# Reading the interface of a minibinder for an MmyB-like regulator

The starting design is a 91-residue minibinder that lays its first helix across the target's strands and runs its first strand alongside one of them. The target is an Actinomycetes protein containing an MmyB-like transcription regulator ligand-binding domain.

Target sequence: MSSAFVRNGRQDVVASNSLARALHAPLFASETTDKHSRPNAARYTFLDPGSQQFFVDWDAAASVTAALLRAEAGREPHDRDLRELIGELSTLSPDFRRQWAAHDVRIRHDGIKRLWHPRSVTWS

Starting design: SKEEEERAQKALKLLEVLLEVLKEKGFGDAPIQAILESGPEAKNIIIFADESKLEEIKKIVEEIPEFKPFELSVEFDELAGRKVLVVRFKQ

Computed backbone of the complex, before any changes:
Amino acid sequence: MSSAFVRNGRQDVVASNSLARALHAPLFASETTDKHSRPNAARYTFLDPGSQQFFVDWDAAASVTAALLRAEAGREPHDRDLRELIGELSTLSPDFRRQWAAHDVRIRHDGIKRLWHPRSVTWS
Amino acid sequence: SKEEEERAQKALKLLEVLLEVLKEKGFGDAPIQAILESGPEAKNIIIFADESKLEEIKKIVEEIPEFKPFELSVEFDELAGRKVLVVRFKQ
Repeated sequence: MSSAFVRNGRQDVVASNSLARALHAPLFASETTDKHSRPNAARYTFLDPGSQQFFVDWDAAASVTAALLRAEAGREPHDRDLRELIGELSTLSPDFRRQWAAHDVRIRHDGIKRLWHPRSVTWS
Repeated sequence: SKEEEERAQKALKLLEVLLEVLKEKGFGDAPIQAILESGPEAKNIIIFADESKLEEIKKIVEEIPEFKPFELSVEFDELAGRKVLVVRFKQ
């Protein structure tokens, strides 16, 4: 059986199977999850220090996550929950501010073609 | 919302059908992740699997009845630095 979960454009995990929850237990147990109604991959990556030990390549995971949020912001400019998430991450995470700035030029014209790379997101 | 949750559960069932078929075809031991955008305009399933197998996986998924409404392509993702299989709703 393989791990599967569904994320929305804000990077909330909105559905998952039992293997995904077992393999990604640190995400589901994170304080960033406990403070909100469901796990969020961006909050975990940028606000939970444990994420740096969870990812094989944290810098790549952070880069992809920021790129995905920029793509979603281009697609959904009026999504208040997204704006609040980006504001939270920008306020609390210097790493997010750095990664967010790095993707401004690369992704604003290509938002719907944003894709996830698996080396950074195996979460194992 | 309830509507978002219902769409997400249907999407998860769709992903599980795909994964079970791939397991039956001998791909169940490979690390496979599927990401689906679940918003009102959800358009993509993105499958990360062994790059050398993606075209073979594409042919298998094309034959799954639940995936007939979708368009499949093996694409290079510049951000990921690798090939992926993209499953899109047909227009």

All structures and outcomes here are model predictions, untested by experiment. Each design modifies the best one so far, called the working design, and swaps carry forward only where stated.

## Glu37Asp

Problem: What does Glu37Asp do in the binder's first strand?

Solution: It ranks better and becomes the working design. Glu37 forms a salt bridge with target Arg75 but lies near the target's negative Glu72. In a shifted pose, the shorter Asp37 pairs with target Arg7, probably keeping an attraction while escaping a repulsion.

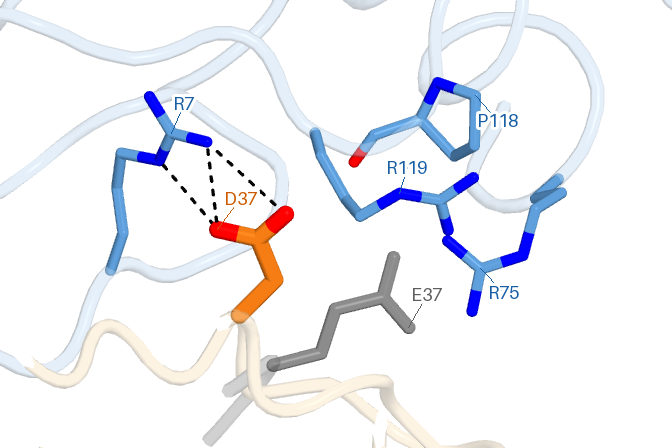
Glu37Asp, with the old side chain gray, the new one orange, and target Arg7, Arg75, Pro118 and Arg119 blue. Throughout, dashed lines are the polar contacts of just the one model drawn; the text counts only contacts that most of the models share.

## Ala8Ile

Problem: How does Ala8Ile fare in the first helix?

Solution: It ranks about the same, so alanine stays. Both side chains touch target Val14, though the pose differs. The extra nonpolar bulk brings no evident benefit.

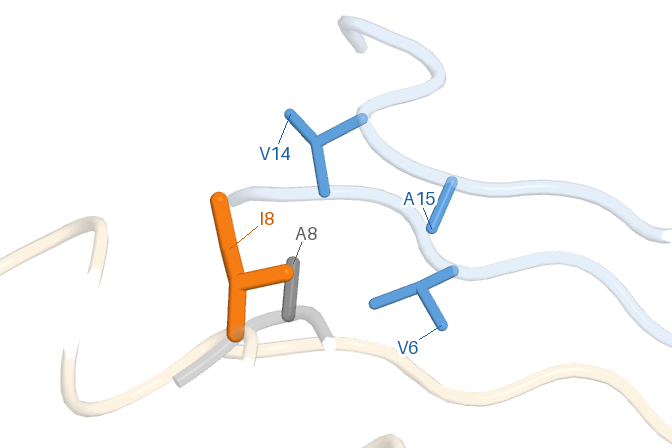
Ala8Ile with target Val6, Val14 and Ala15.

## Leu19Gln

Problem: What follows from Leu19Gln, further along that helix?

Solution: The design is predicted to bind worse. Leucine rests against target Ser2. Glutamine also reaches target Met1 and hydrogen-bonds to Ser2's backbone, but the pose shifts and binder Ser38 loses its backbone pairing with target Arg7, which may outweigh the gains.

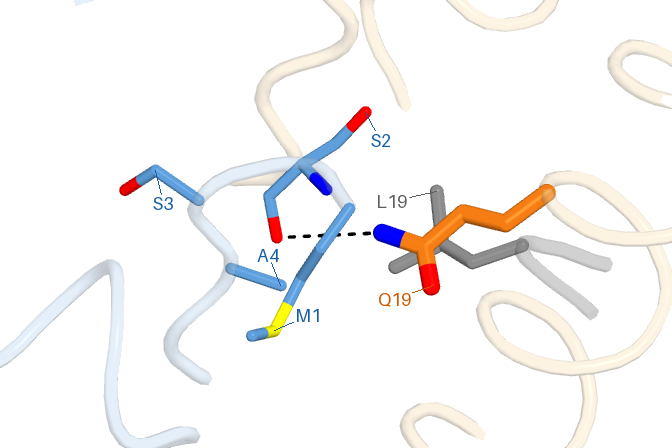
Leu19Gln beside target Met1 and Ser2.

## Ser38Leu

Problem: Where does Ser38Leu, in the first strand, leave the ranking?

Solution: It comes out ahead in the prediction and is kept. Leucine gives up serine's side-chain hydrogen bond to target Arg7, retains the backbone pairing and meets target Val6. Covering that nonpolar side chain plausibly helps. The pose also shifts, and binder Glu4 settles against target Asn8.

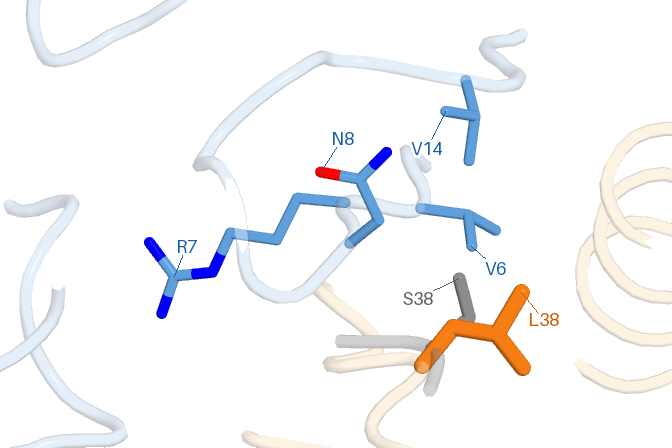
Ser38Leu with target Val6, Arg7 and Asn8.

## Leu12Val

Problem: How does the complex respond to Leu12Val in the first helix?

Solution: The swap is predicted to destabilize it greatly. Leucine spans target Ala4, Ala15 and Ser16, whereas valine, apparently too short for that patch, touches Val6. The pose shifts, and binder Gln33 loses its hydrogen bond to target His24.

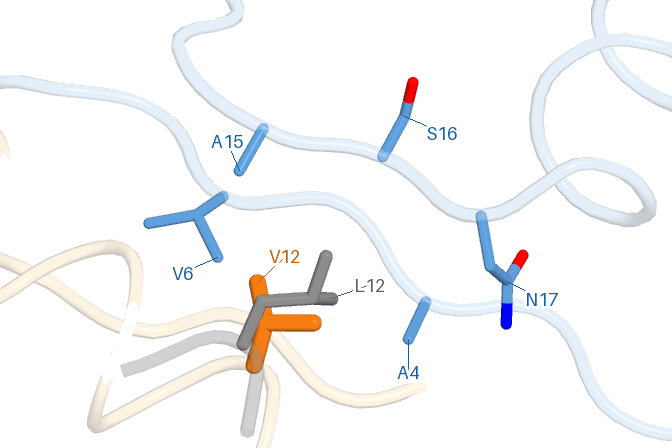
Leu12Val among target Ala4, Val6, Ala15 and Ser16.

## Gln33Asp and Ile46Glu

Problem: What happens with Gln33Asp in the first strand and Ile46Glu in the second?

Solution: The pair ranks worse. Asp33 keeps glutamine's contacts with target Ser3 and His24 and adds a hydrogen bond to Ser3. Glu46 loses isoleucine's contact with target Lys113 and Arg114, and binder Glu4 no longer nestles against target Asn8. Either swap could contribute.

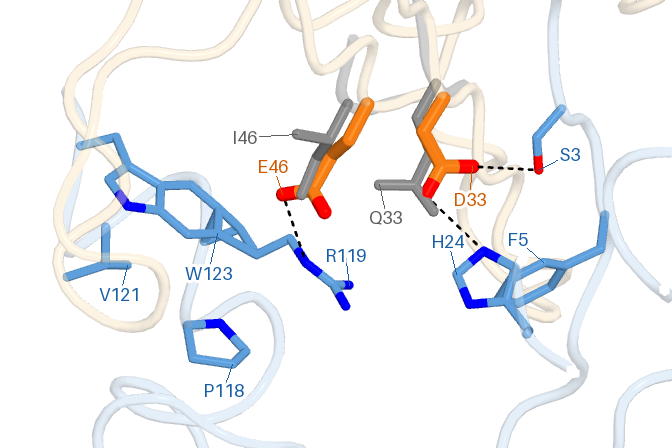
Gln33Asp and Ile46Glu with target Ser3, His24 and Arg119.

## Leu38Ile and Val84Trp

Problem: How do Leu38Ile in the first strand and Val84Trp in the fourth fare together?

Solution: They come out behind in the prediction. Ile38 keeps leucine's contacts and adds target Asn8 and Val14. Trp84 grazes target Lys113, Trp116 and His117, where valine has no lasting contact. Binder Gln33, however, loses its bond to target His24. Neither swap is isolated as the cause.

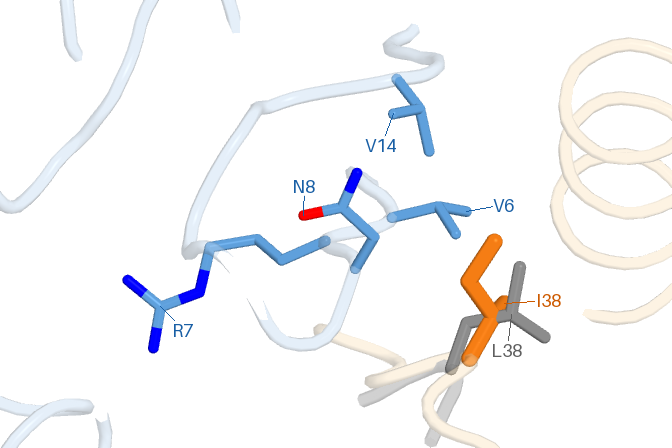
Leu38Ile with target Val6, Arg7, Asn8 and Val14.

## Glu4Pro

Problem: What is the effect of Glu4Pro, early in the first helix?

Solution: Predicted binding is worse. Glutamate hydrogen-bonds to target Asn8 and forms salt bridges with target Arg10 and Arg38, all of which proline forfeits. New contacts from binder Pro31 to target Trp123 and binder Glu41 to target Arg75 apparently cannot compensate.

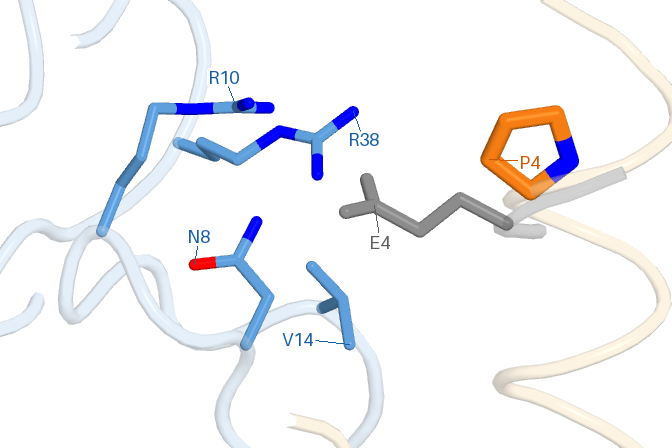
Glu4Pro with target Asn8, Arg10 and Arg38.

## Ala34Ile

Problem: How does Ala34Ile in the first strand compare?

Solution: It ranks far worse. Backbone hydrogen bonds to target Ser3 and Phe5 persist, and isoleucine adds contact with target Ala4, but binder Gln33 stops resting on Ser3. The branched side chain may crowd the paired strands.

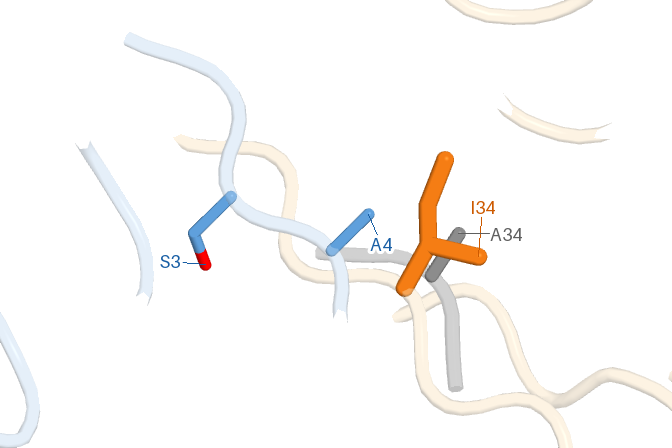
Ala34Ile beside target Ser3 and Ala4.

## Leu36Phe

Problem: What does Leu36Phe do in the same strand?

Solution: The ranking is essentially level, so leucine stays. Both residues touch target Val6 and bond through the backbone to target Phe5 and Arg7. Binder Ile32 gains a backbone bond to target Met1, without evident advantage.

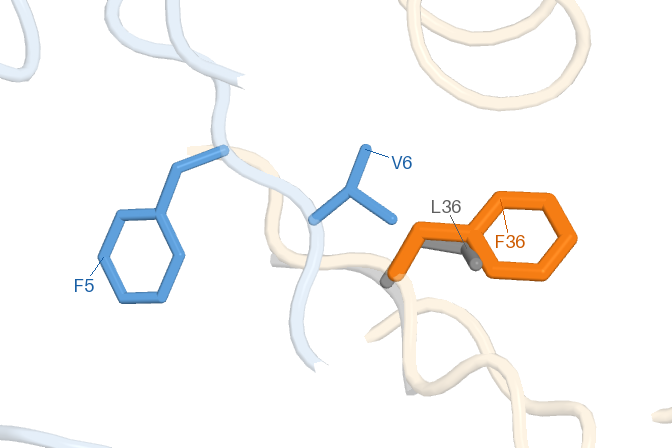
Leu36Phe beside target Phe5 and Val6.

## Pro40Lys and Lys68Ala

Problem: What comes of the loop swaps Pro40Lys and Lys68Ala?

Solution: Together they are predicted to stabilize the complex, and both join the working design. Proline only brushes target Arg75 and Glu76, while Lys40 forms a salt bridge with Glu76. Neither residue at binder position 68 engages the target, and binder Gln33 loses its bond to target His24. The salt bridge is a plausible explanation, though neither swap is tried alone.

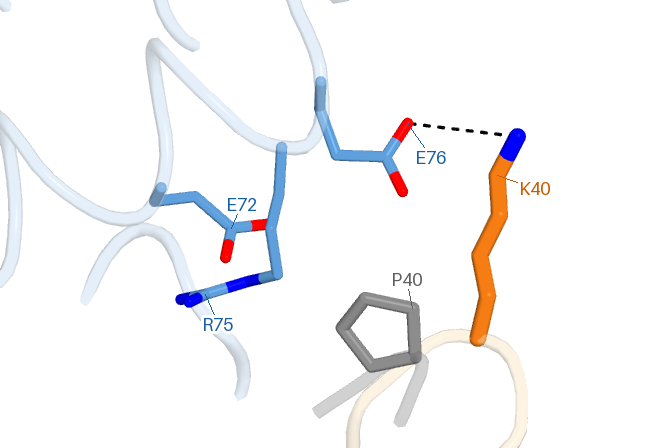
Pro40Lys with target Glu72, Arg75 and Glu76.

## Phe27Leu and Gln33Asp

Problem: How does the loop swap Phe27Leu fare alongside Gln33Asp?

Solution: This design falls far behind in the prediction. Binder position 27 has no consistent target partner either way. The pose shifts, and Asp33 lacks glutamine's contact with target Ser3. The swaps' effects cannot be separated here.

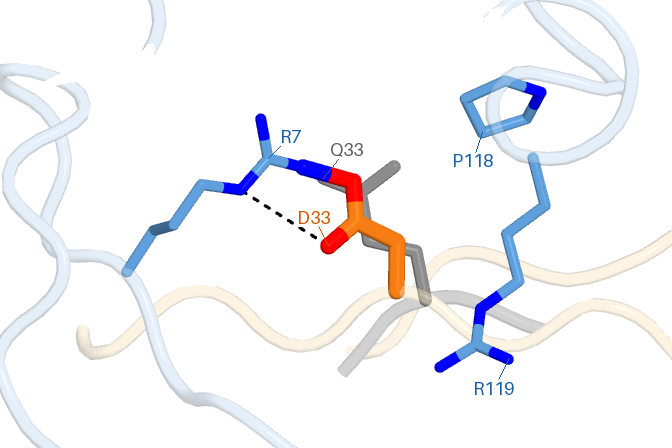
Gln33Asp, with the old binder laid onto the new pose, and target Arg7, Pro118 and Arg119.

## Gln33Asp and Glu55Asp

Problem: What if Gln33Asp accompanies Glu55Asp in the second helix?

Solution: The combination is predicted to bind far worse. In a shifted pose, Asp33 still touches target Ser3 and adds a hydrogen bond to it. Neither acid at binder position 55 holds a target contact. These contacts do not explain the drop.

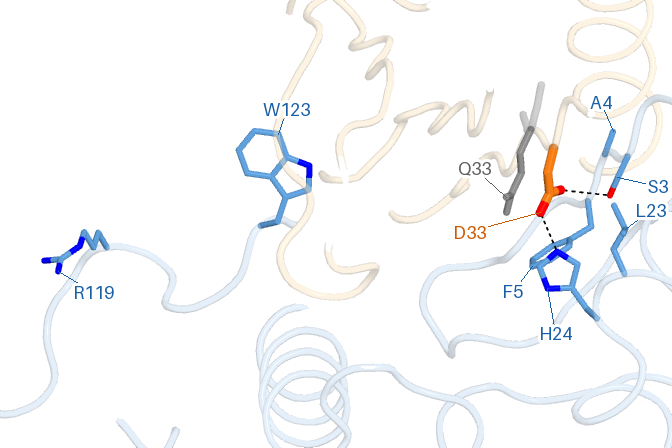
Gln33Asp with target Ser3, Phe5 and His24.

## Gln33Asp

Problem: What does Gln33Asp do alone?

Solution: It ranks far worse, so it could account for the preceding two results. Aspartate adds hydrogen bonds to target Ser3 and His24, and binder Gly39's backbone bonds to target Arg75. Yet the pose shifts, and binder Asp37 no longer lies snugly against target Arg7. The shorter, charged side chain may favor a poorer overall fit.

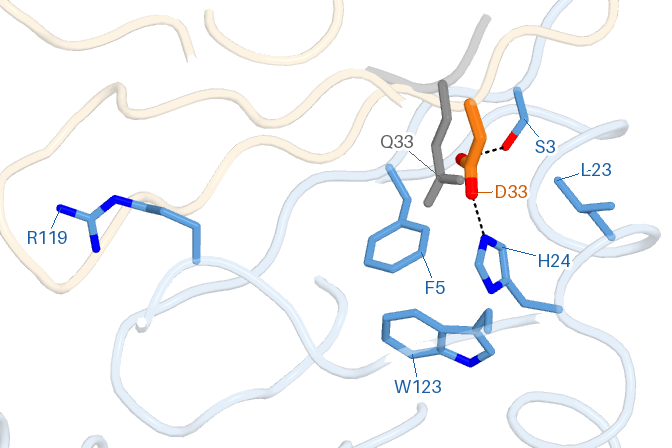
Gln33Asp with target Ser3, Leu23 and His24.

## Pro31Glu

Problem: How does Pro31Glu fare in the loop before the first strand?

Solution: Strong destabilization of the complex is predicted. Proline's faint contact with target Met1 disappears, the pose shifts, and binder Asp37 loses its close fit with target Arg7. Proline's rigidity may help position the strand.

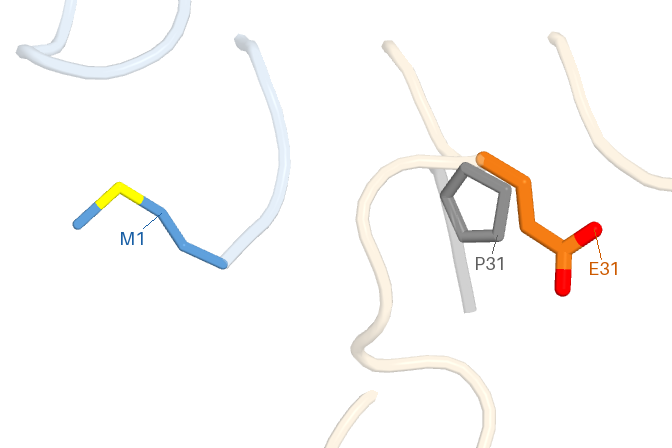
Pro31Glu with target Met1.

## Ile32Val

Problem: What follows from Ile32Val in the first strand?

Solution: The design comes out far behind in the prediction. Isoleucine's backbone bonds to target Met1 and Ser3, but valine's only to Ser3. As the pose shifts, binder Gln33 regains target His24 and binder Glu41 meets target Arg75. The smaller side chain may nonetheless let the strand's end loosen.

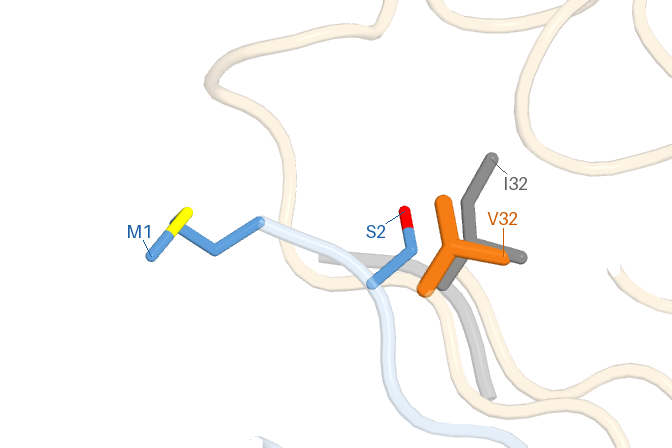
Ile32Val beside target Met1 and Ser2.

## Leu15Ile and Phe48Tyr

Problem: How do Leu15Ile in the first helix and Phe48Tyr in the second strand rank?

Solution: They rank far worse. Leucine sits against target Ala4, whereas isoleucine only skims Ala4 and Val6. Neither ring at binder position 48 maintains target contact. Looser helix packing is a likely cause, but tyrosine could contribute.

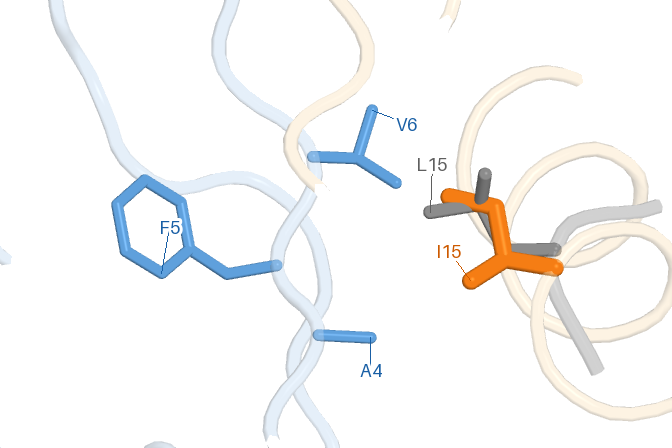
Leu15Ile with target Ala4, Phe5 and Val6.

## Glu75Arg

Problem: What does Glu75Arg do in the binder's third strand?

Solution: The prediction is about unchanged, so glutamate stays. The pose shifts, but neither side chain has a stable target partner, which probably explains why reversing the charge matters little.

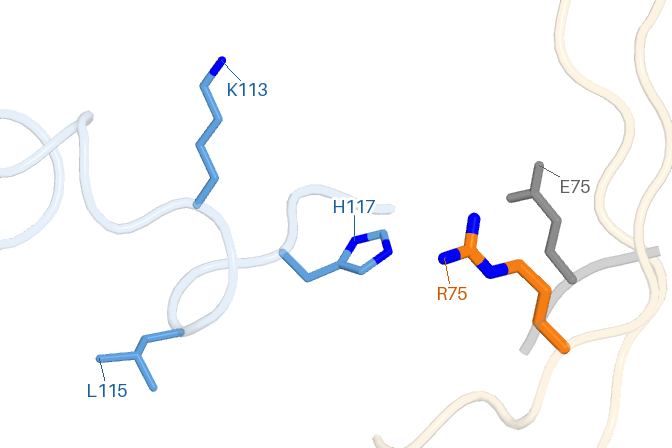
Glu75Arg with target Lys113, Leu115 and His117.

## The resulting design

The best design overall carries Glu37Asp, Ser38Leu, Pro40Lys and Lys68Ala. It ranks far better than the start, and its interface is predicted with confidence.

Final sequence: SKEEEERAQKALKLLEVLLEVLKEKGFGDAPIQAILDLGKEAKNIIIFADESKLEEIKKIVEEIPEFAPFELSVEFDELAGRKVLVVRFKQ

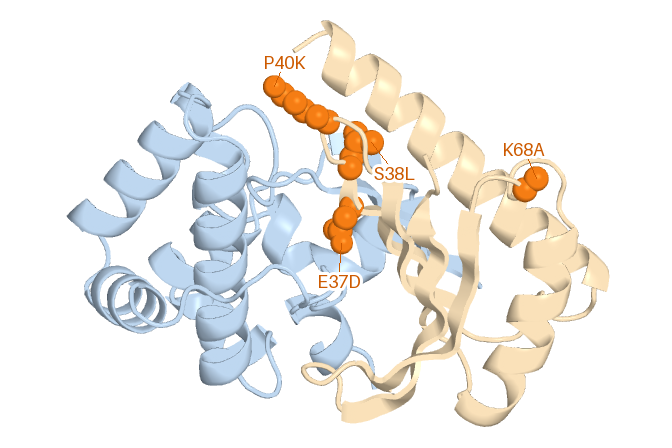
The final complex, with the target pale blue, the binder pale orange and side chains that differ from the start as orange spheres.

## What this target wants

The predictions favor a binder strand whose backbone, at positions 32, 34, 36 and 38, pairs with target Met1, Ser3, Phe5 and Arg7. They prefer proline just before it at 31, then isoleucine at 32, glutamine at 33, small alanine at 34 and leucine at 38. Position 36 accepts leucine or phenylalanine.

On the binder's helix, they favor leucines at 12, 15 and 19 over target Ser2, Ala4, Ala15 and Ser16. Complementary charges complete the modelled interface: binder Glu4 with target Arg10 and Arg38, Asp37 with target Arg7, and Lys40 with target Glu76.

The predictions argue against shortening binder Leu12 or Ile32, enlarging Ala34, putting an acid at 31 or 33, making Leu19 polar or replacing Glu4 with proline. They also caution that an added contact need not help when the fit changes elsewhere.